Designing a minibinder against a Chitinophaga DUF2059 protein

The binder covers a largely helical surface of the DUF2059 domain-containing protein from Chitinophaga, where hydrophobic side chains lie among polar and positively charged ones. It is an 80-residue minibinder with three helices. All structures here are computed predictions, and all outcomes come from scoring their interfaces rather than from measurement.

Target sequence: MKKILFFFAFFLGVHAVQAQASKAPLQDLSGVTTSIMSKLSAKLGLTEVQQPKLTTLVTNFLTQKEQILPLQDTNPTAYTKKLASMQHGLFGAFKRILQADQYTALEALKPPANDVTNVLSKLFY

Starting binder: DLSILLKIIYIIILIVKKYLKELEKYYKERGLEEEFYNLKQRIIEETVEEAVRVIEEVTGDDDADVAINNVILNTYFILG

The two are predicted to dock like this:
Amino acid sequence: MKKILFFFAFFLGVHAVQAQASKAPLQDLSGVTTSIMSKLSAKLGLTEVQQPKLTTLVTNFLTQKEQILPLQDTNPTAYTKKLASMQHGLFGAFKRILQADQYTALEALKPPANDVTNVLSKLFY
Amino acid sequence: DLSILLKIIYIIILIVKKYLKELEKYYKERGLEEEFYNLKQRIIEETVEEAVRVIEEVTGDDDADVAINNVILNTYFILG
């Protein structure tokens, strides 16, 4: 705490966060998130404490993913690397919220790459 | 104050991004792209671990989960 506060004055004036290219959100972000959370809650046995934490996490991930979707067409290699990094963060955060058995169950829910009917593909792919 | 801490963490992430860009140039000029990719992943993980540790010290483990998860997602989004 105090170490961070001592450097506070050096960094107070630097706010680039407003420049996060706020793109149009997903057309049905809340509907997609609701579908994902219904499936995760049922399959993982999510507690009442875990549900809002995962809901926020999934919403934020999908919002960030929406921001990089144009990159898929213009630079597919960069898109793949960025998405892999973002998924590493997502699943790391899942691991913090979930118990070990719930996280193992989550990994087992990964759909095949060609499964267009499984809403969880939006997290894994 | 958690709000101030999160702003400081964001500034540090941007500083790390700048240095990663400089390191990328150095390694690319020497044909060491794969070595840079591995180094970058380690630096990102260390940045996340330190940010999480600092947040937990300020707020206690239970009350900071949303802030921690946002920092994790944002760090990998910004640096990855």

Each variant is built on the best design so far and compared with it. Substitutions carry forward only where stated.

Problem: Binder valine 54 to isoleucine, in helix 2, is paired with glycine 80 to threonine, at the chain's end. How does the variant fare?

Solution: Predicted binding is weaker. Gly80 only grazes target Lys82 and Ser85, whereas Thr80 rests against Ser85 and the binder shifts. Position 54 has no lasting contact either way. The added contact does not explain the decline.

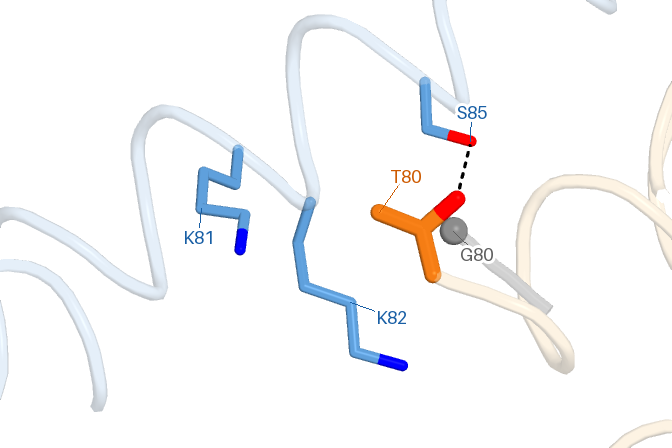
Glycine 80 to threonine, with the old residue gray, the new one orange, and target Lys81, Lys82 and Ser85 blue. In every panel, a dashed line is a polar contact in that particular model; only those that persist from model to model count as bonds in the text.

Problem: What follows from glutamate 57 to glycine in binder helix 2, with isoleucine 68 to leucine, tyrosine 76 to phenylalanine and phenylalanine 77 to leucine in helix 3?

Solution: The variant is far inferior by the score and cannot be placed reliably on the target. Beforehand, binder Ile68 lies against target Arg96, Tyr76 covers target Ser85, His88 and Gly89, and Phe77 meets target Gln64, Gln67, Ile68 and Met86. Reshaping these side chains together may spoil the fit, although no single substitution can be blamed.

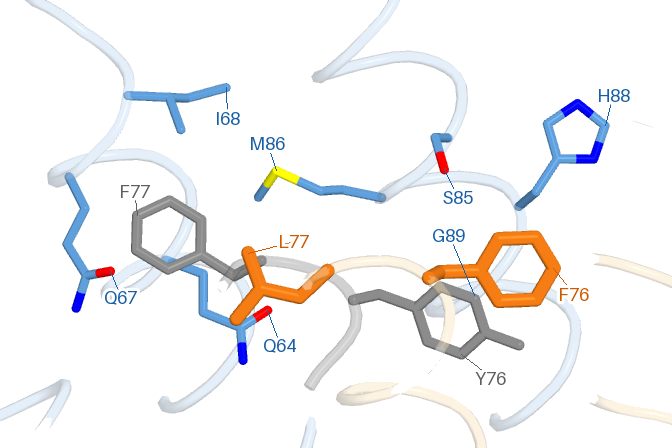
Phenylalanine 77 to leucine and tyrosine 76 to phenylalanine, near target Gln64, Ser85, Met86 and His88.

Problem: How does the binder respond to leucine 5 to valine in helix 1, with tyrosine 76 to methionine?

Solution: Its predicted binding is much weaker. Position 5 has no steady partner, and Met76 keeps tyrosine's neighbours and its backbone hydrogen bond to target Ser85. However, the binder moves and its Ile72 loses target Ala93. A flexible chain may replace tyrosine's flat ring poorly even when it touches the same residues.

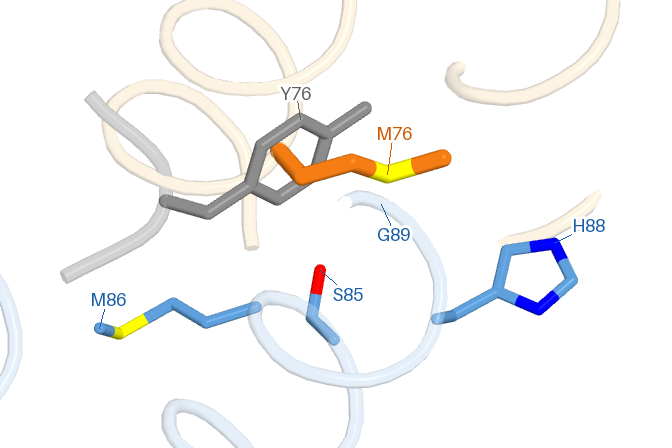
Tyrosine 76 to methionine, beside target Ser85, Met86, His88 and Gly89.

Problem: What is the effect of binder glutamate 57 to glutamine and phenylalanine 77 to glutamine?

Solution: By the score, this pair is inferior. Gln77 retains target Gln64 and Met86 and the backbone hydrogen bond to target Lys82, but loses target Gln67 and Ile68. As the binder shifts, its Asn69 gains target Ile97 and its Ile72 leaves target Ala93. Position 57 makes no stable contact, so losing the broad aromatic ring is the likelier cause.

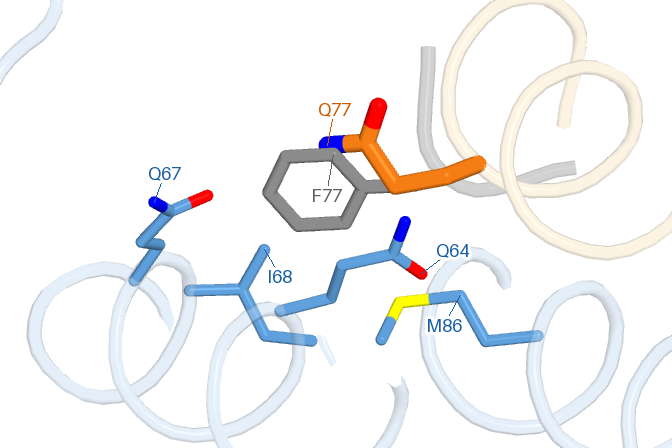
Phenylalanine 77 to glutamine, with target Gln64, Gln67, Ile68 and Met86.

Problem: A variant combines isoleucine 8 to valine and leucine 14 to methionine in helix 1, glutamate 57 to proline in helix 2, and leucine 73 to isoleucine in helix 3. Where does it stand?

Solution: It is about level by the score. Binder Leu73 nestles among target Leu57, Asn60, Phe61 and Leu90, and Ile73 keeps only the leucines. The shifted binder also loses some packing against target Lys53, Ile68 and Ala93, while its Val8 brushes target Leu12. A similarly sized hydrophobic residue at 73 may preserve the packing that matters most.

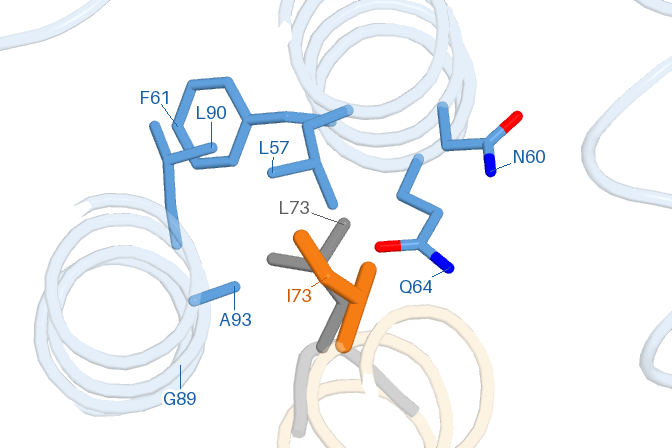
Leucine 73 to isoleucine, among target Leu57, Asn60, Phe61 and Leu90.

Problem: What comes of tyrosine 19 to isoleucine in binder helix 1, with isoleucine 44 to lysine in helix 2?

Solution: Predicted binding is stronger, and both substitutions carry forward. Neither old residue engages the target steadily, but the long, amine-tipped Lys44 forms a hydrogen bond with target Ser85. The binder resettles, bringing its Asn69 against target Ile97 and its Phe77 against target Lys82. The new bond plausibly helps, though Ile19 could contribute indirectly.

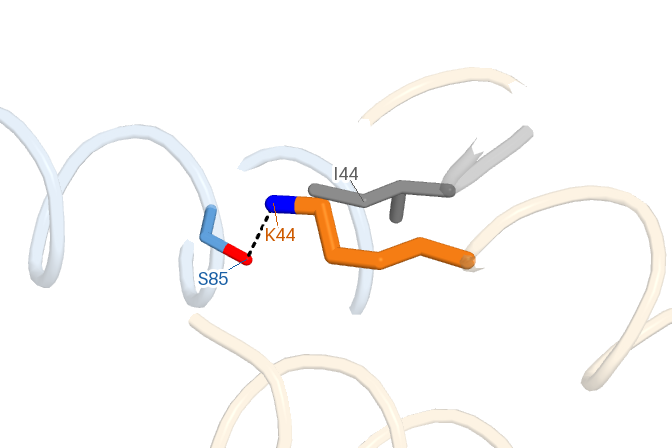
Isoleucine 44 to lysine, beside target Ser85.

Problem: Binder helix 3 receives aspartate 65 to alanine and isoleucine 78 to glutamine. What happens?

Solution: The result is far inferior by the score. Ala65 still touches target Lys53 but cannot form aspartate's salt bridge to it. Position 78 only skims target Lys82 in either form. The binder moves, breaking the hydrogen bond from its Asn74 to target Gln64. These lost polar links probably contribute.

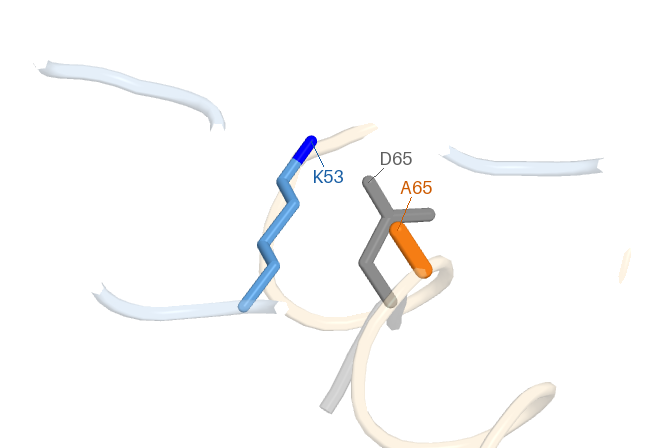
Aspartate 65 to alanine, beside target Lys53.

Problem: How does leucine 39 to glutamate in binder helix 2 perform alongside asparagine 70 to proline, isoleucine 72 to alanine and leucine 73 to methionine in helix 3?

Solution: Predicted binding becomes much weaker. Pro70 lacks asparagine's hydrogen bond to target Asn60, Ala72 gives up packing against target Gly89, and binder Glu56 loses its salt bridge to target Arg96. Met73 adds target Phe61 and Ala93, and binder Asn69 finds new partners, yet these gains do not compensate. Proline may also distort the helix, but the effects cannot be separated.

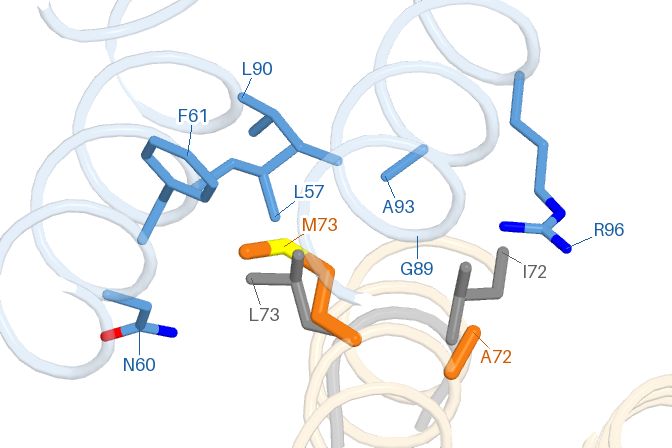
Leucine 73 to methionine and isoleucine 72 to alanine, near target Leu57, Phe61, Gly89, Ala93 and Arg96.

Problem: What do lysine 7 to arginine, in helix 1, and leucine 73 to serine do to the binder?

Solution: They make it inferior by the score. Position 7 holds no steady contact. Leu73 fits against target Leu57, Asn60 and Leu90, while the small, polar Ser73 merely brushes target Leu57 and Gln64. The hydrophobic patch is probably left underfilled, a loss not offset by a new hydrogen bond from binder Glu45 to target His88.

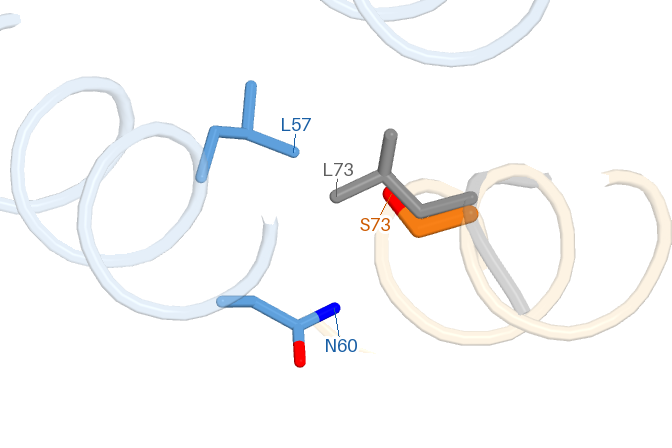
Leucine 73 to serine near target Leu57 and Asn60, with the old binder overlaid on the new pose.

Problem: Consider isoleucine 11 to phenylalanine in binder helix 1, with leucine 73 to phenylalanine. What is the outcome?

Solution: Predicted binding is far weaker, and no dependable arrangement of the complex emerges. Binder Ile11 has no stable contact in the best design so far, so suspicion falls on position 73. A rigid ring may be too bulky for leucine's place beside target Leu57 and Leu90.

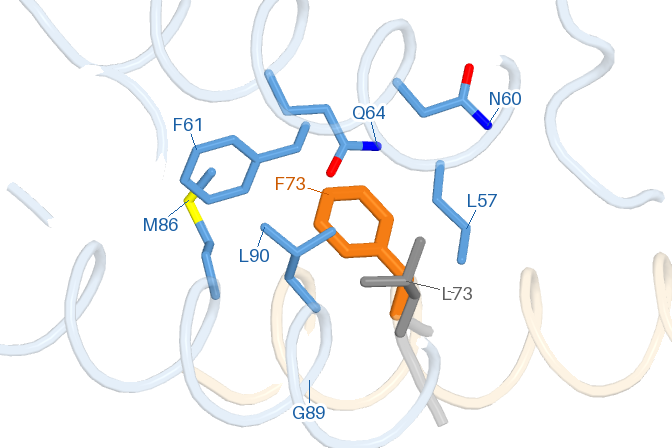
Leucine 73 to phenylalanine, among target Leu57, Asn60, Phe61 and Leu90.

Problem: How do isoleucine 12 to threonine and isoleucine 15 to valine, both in binder helix 1, affect the design?

Solution: Predicted binding is essentially unchanged. Ile12 only just reaches target Leu5, and Thr12 has no lasting contact, nor does either residue at 15. There seems to be little interface here for smaller side chains to lose.

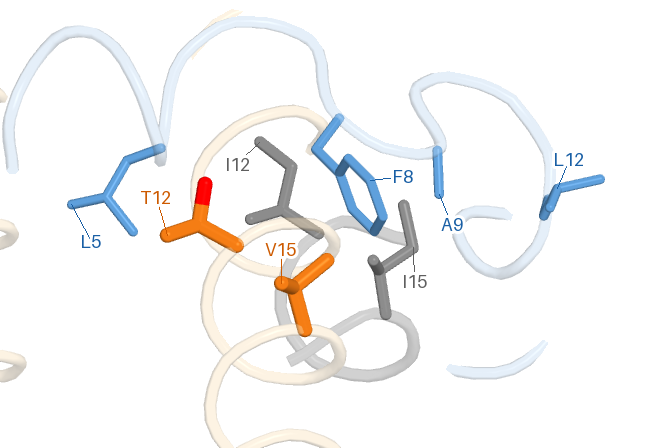
Isoleucine 12 to threonine and isoleucine 15 to valine, with target Leu5, Phe8, Ala9 and Leu12.

Problem: What results from binder lysine 7 to glutamate together with leucine 73 to lysine?

Solution: By the score, the variant is greatly inferior, and its position on the target is uncertain. Lys7 has no steady contact to lose, whereas Leu73 sits against target Leu57, Asn60 and Leu90. Burying a charge in that mostly nonpolar site is likely to be costly.

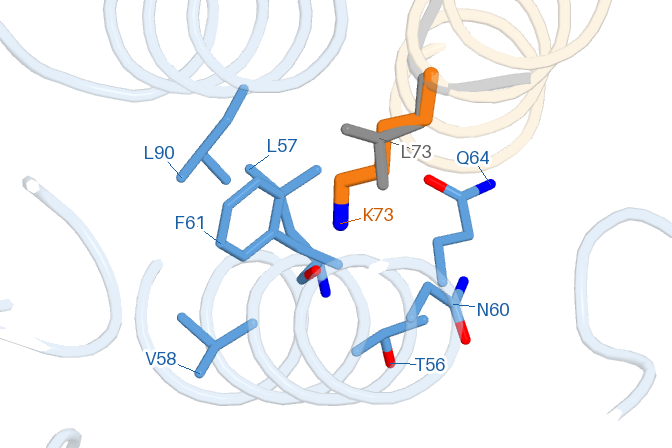
Leucine 73 to lysine, overlaid on the earlier design's pose, near target Leu57, Asn60, Phe61 and Leu90.

Problem: Tyrosine 10 to histidine in binder helix 1 accompanies tyrosine 76 to glutamate. How does this compare?

Solution: Predicted binding is much weaker. Position 10 has no persistent contact before or after. Glu76 hydrogen-bonds to target Ser85 and His88 but loses tyrosine's packing against His88. The binder shifts, its Asp65 replaces its Glu56 in bridging to target Arg96, and its Phe77 stops packing against target Lys82. Hydrogen bonds seem a poor exchange for the ring's surface.

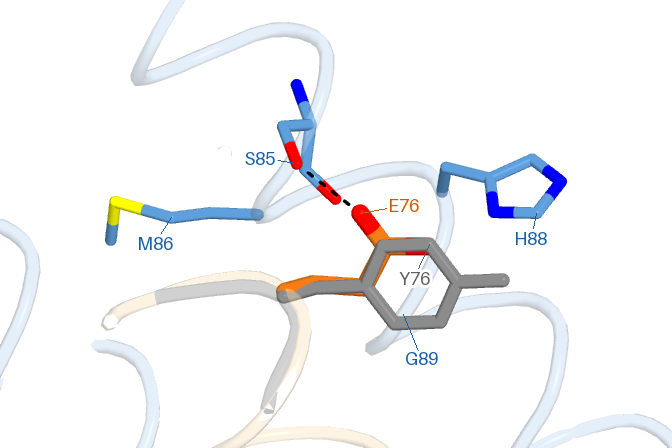
Tyrosine 76 to glutamate, beside target Ser85, Met86, His88 and Gly89.

Problem: What happens with leucine 14 to tyrosine in binder helix 1 and glutamate 50 to isoleucine in helix 2?

Solution: The variant is superior by the score, and both substitutions are kept. Neither position contacts the target steadily, before or after. The binder repositions so that target Arg96 gains a salt bridge from binder Asp65 and a hydrogen bond from binder Asn69. Meanwhile, binder Asn70 loses its bond to target Asn60, and some packing against target Lys53 and Ala93 disappears. The benefit appears indirect, and the contacts do not reveal which substitution supplies it.

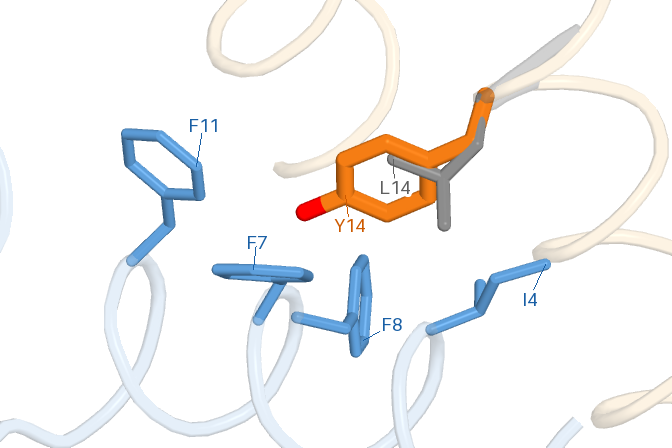
Leucine 14 to tyrosine near target Ile4, Phe7, Phe8 and Phe11, with the old binder overlaid on the new pose.

Problem: Binder lysine 7 to serine joins valine 66 to aspartate, asparagine 69 to aspartate and phenylalanine 77 to tyrosine, the latter three in helix 3. What is the effect?

Solution: Predicted binding is stronger, and all four carry forward. Where Val66 has no steady partner, Asp66 forms a salt bridge with target Lys53, taking over from binder Asp65. Asp69 stays against target Leu57 and Ile97 and turns a hydrogen bond with target Arg96 into a salt bridge. Tyr77 keeps target Gln64 and Met86 but loses Lys82, and Ser7 is unengaged. Better charge pairing is a reasonable explanation, though no substitution is tested alone.

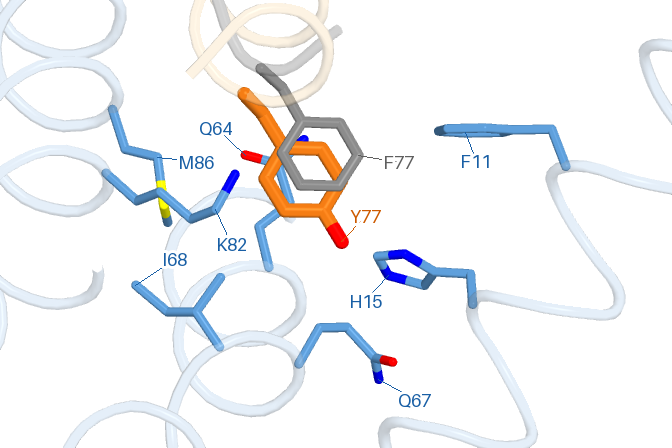
Phenylalanine 77 to tyrosine, with target Gln64, Gln67, Ile68, Lys82 and Met86.

Problem: How does aspartate 1 to serine, at the binder's start, fare with lysine 18 to glutamate in helix 1?

Solution: The score is about the same. Neither position has a lasting target contact in either form, so these charges probably matter little to the interface.

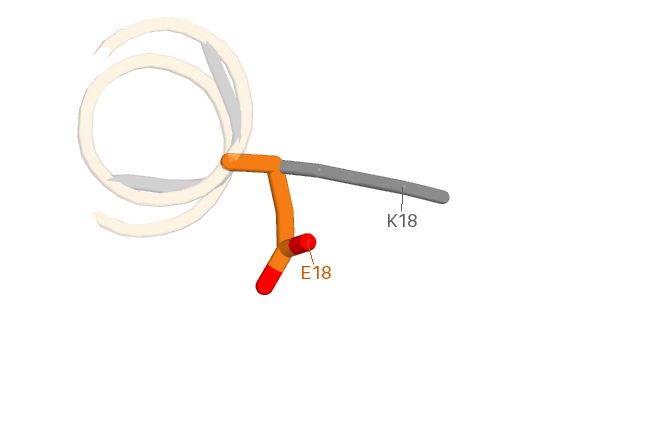
Lysine 18 to glutamate, with no target residue close enough to draw.

Problem: What if lysine 18 to glutamate is instead paired with glutamate 29 to lysine, also in binder helix 1?

Solution: Predicted binding holds roughly steady. Old and new residues alike lack stable target contacts, suggesting that charge reversals count for little without a partner across the interface.

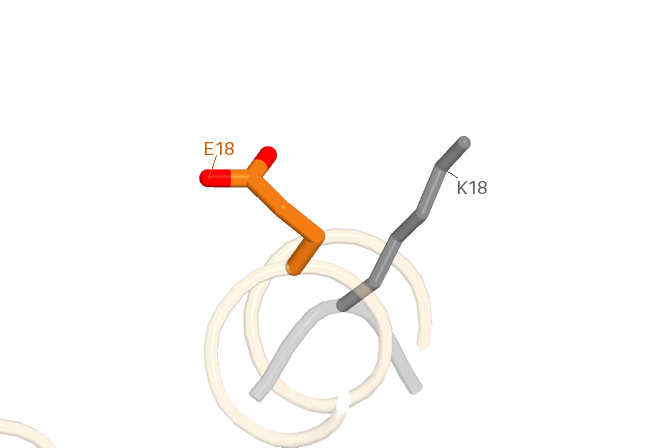
Lysine 18 to glutamate in this variant, with no target residue within drawing range.

The best design overall carries tyrosine 19 to isoleucine, isoleucine 44 to lysine, leucine 14 to tyrosine, glutamate 50 to isoleucine, lysine 7 to serine, valine 66 to aspartate, asparagine 69 to aspartate and phenylalanine 77 to tyrosine. It is far superior to the start by the score, and its interface is predicted with confidence.

Final binder: DLSILLSIIYIIIYIVKKILKELEKYYKERGLEEEFYNLKQRIKEETVEIAVRVIEEVTGDDDADDAIDNVILNTYYILG

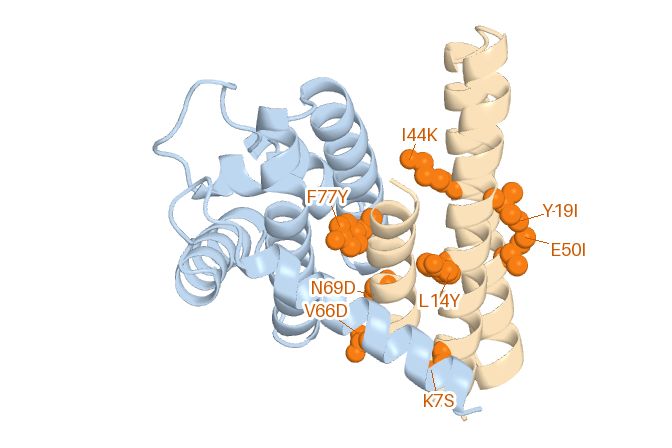
The whole final complex, with the target pale blue, the binder pale orange and the side chains that differ from the start as orange spheres.

The predictions favor an interface carried mainly by binder helix 3. Position 73 suits a medium-sized, branched hydrophobic residue, leucine or perhaps isoleucine, against target Leu57 and Leu90. Tyrosine is favored at 76, over target His88 and Gly89, and an aromatic ring at 77, against target Gln64 and Met86. Binder Ile68 and Ile72 add packing against target Arg96 and Gly89.

Around this core, the predictions favor aspartates at binder positions 65, 66 and 69, facing target Lys53 and Arg96, and hydrogen bonds from binder Asn70, Asn74 and Lys44 to target Asn60, Gln64 and Ser85, respectively. Because the substitutions come in groups, each preference is an inference. On that basis, the predictions argue against small polar, charged or bulky aromatic residues at 73, proline within helix 3, losing the ring at 76 or 77, and leaving target Lys53 without an acidic partner.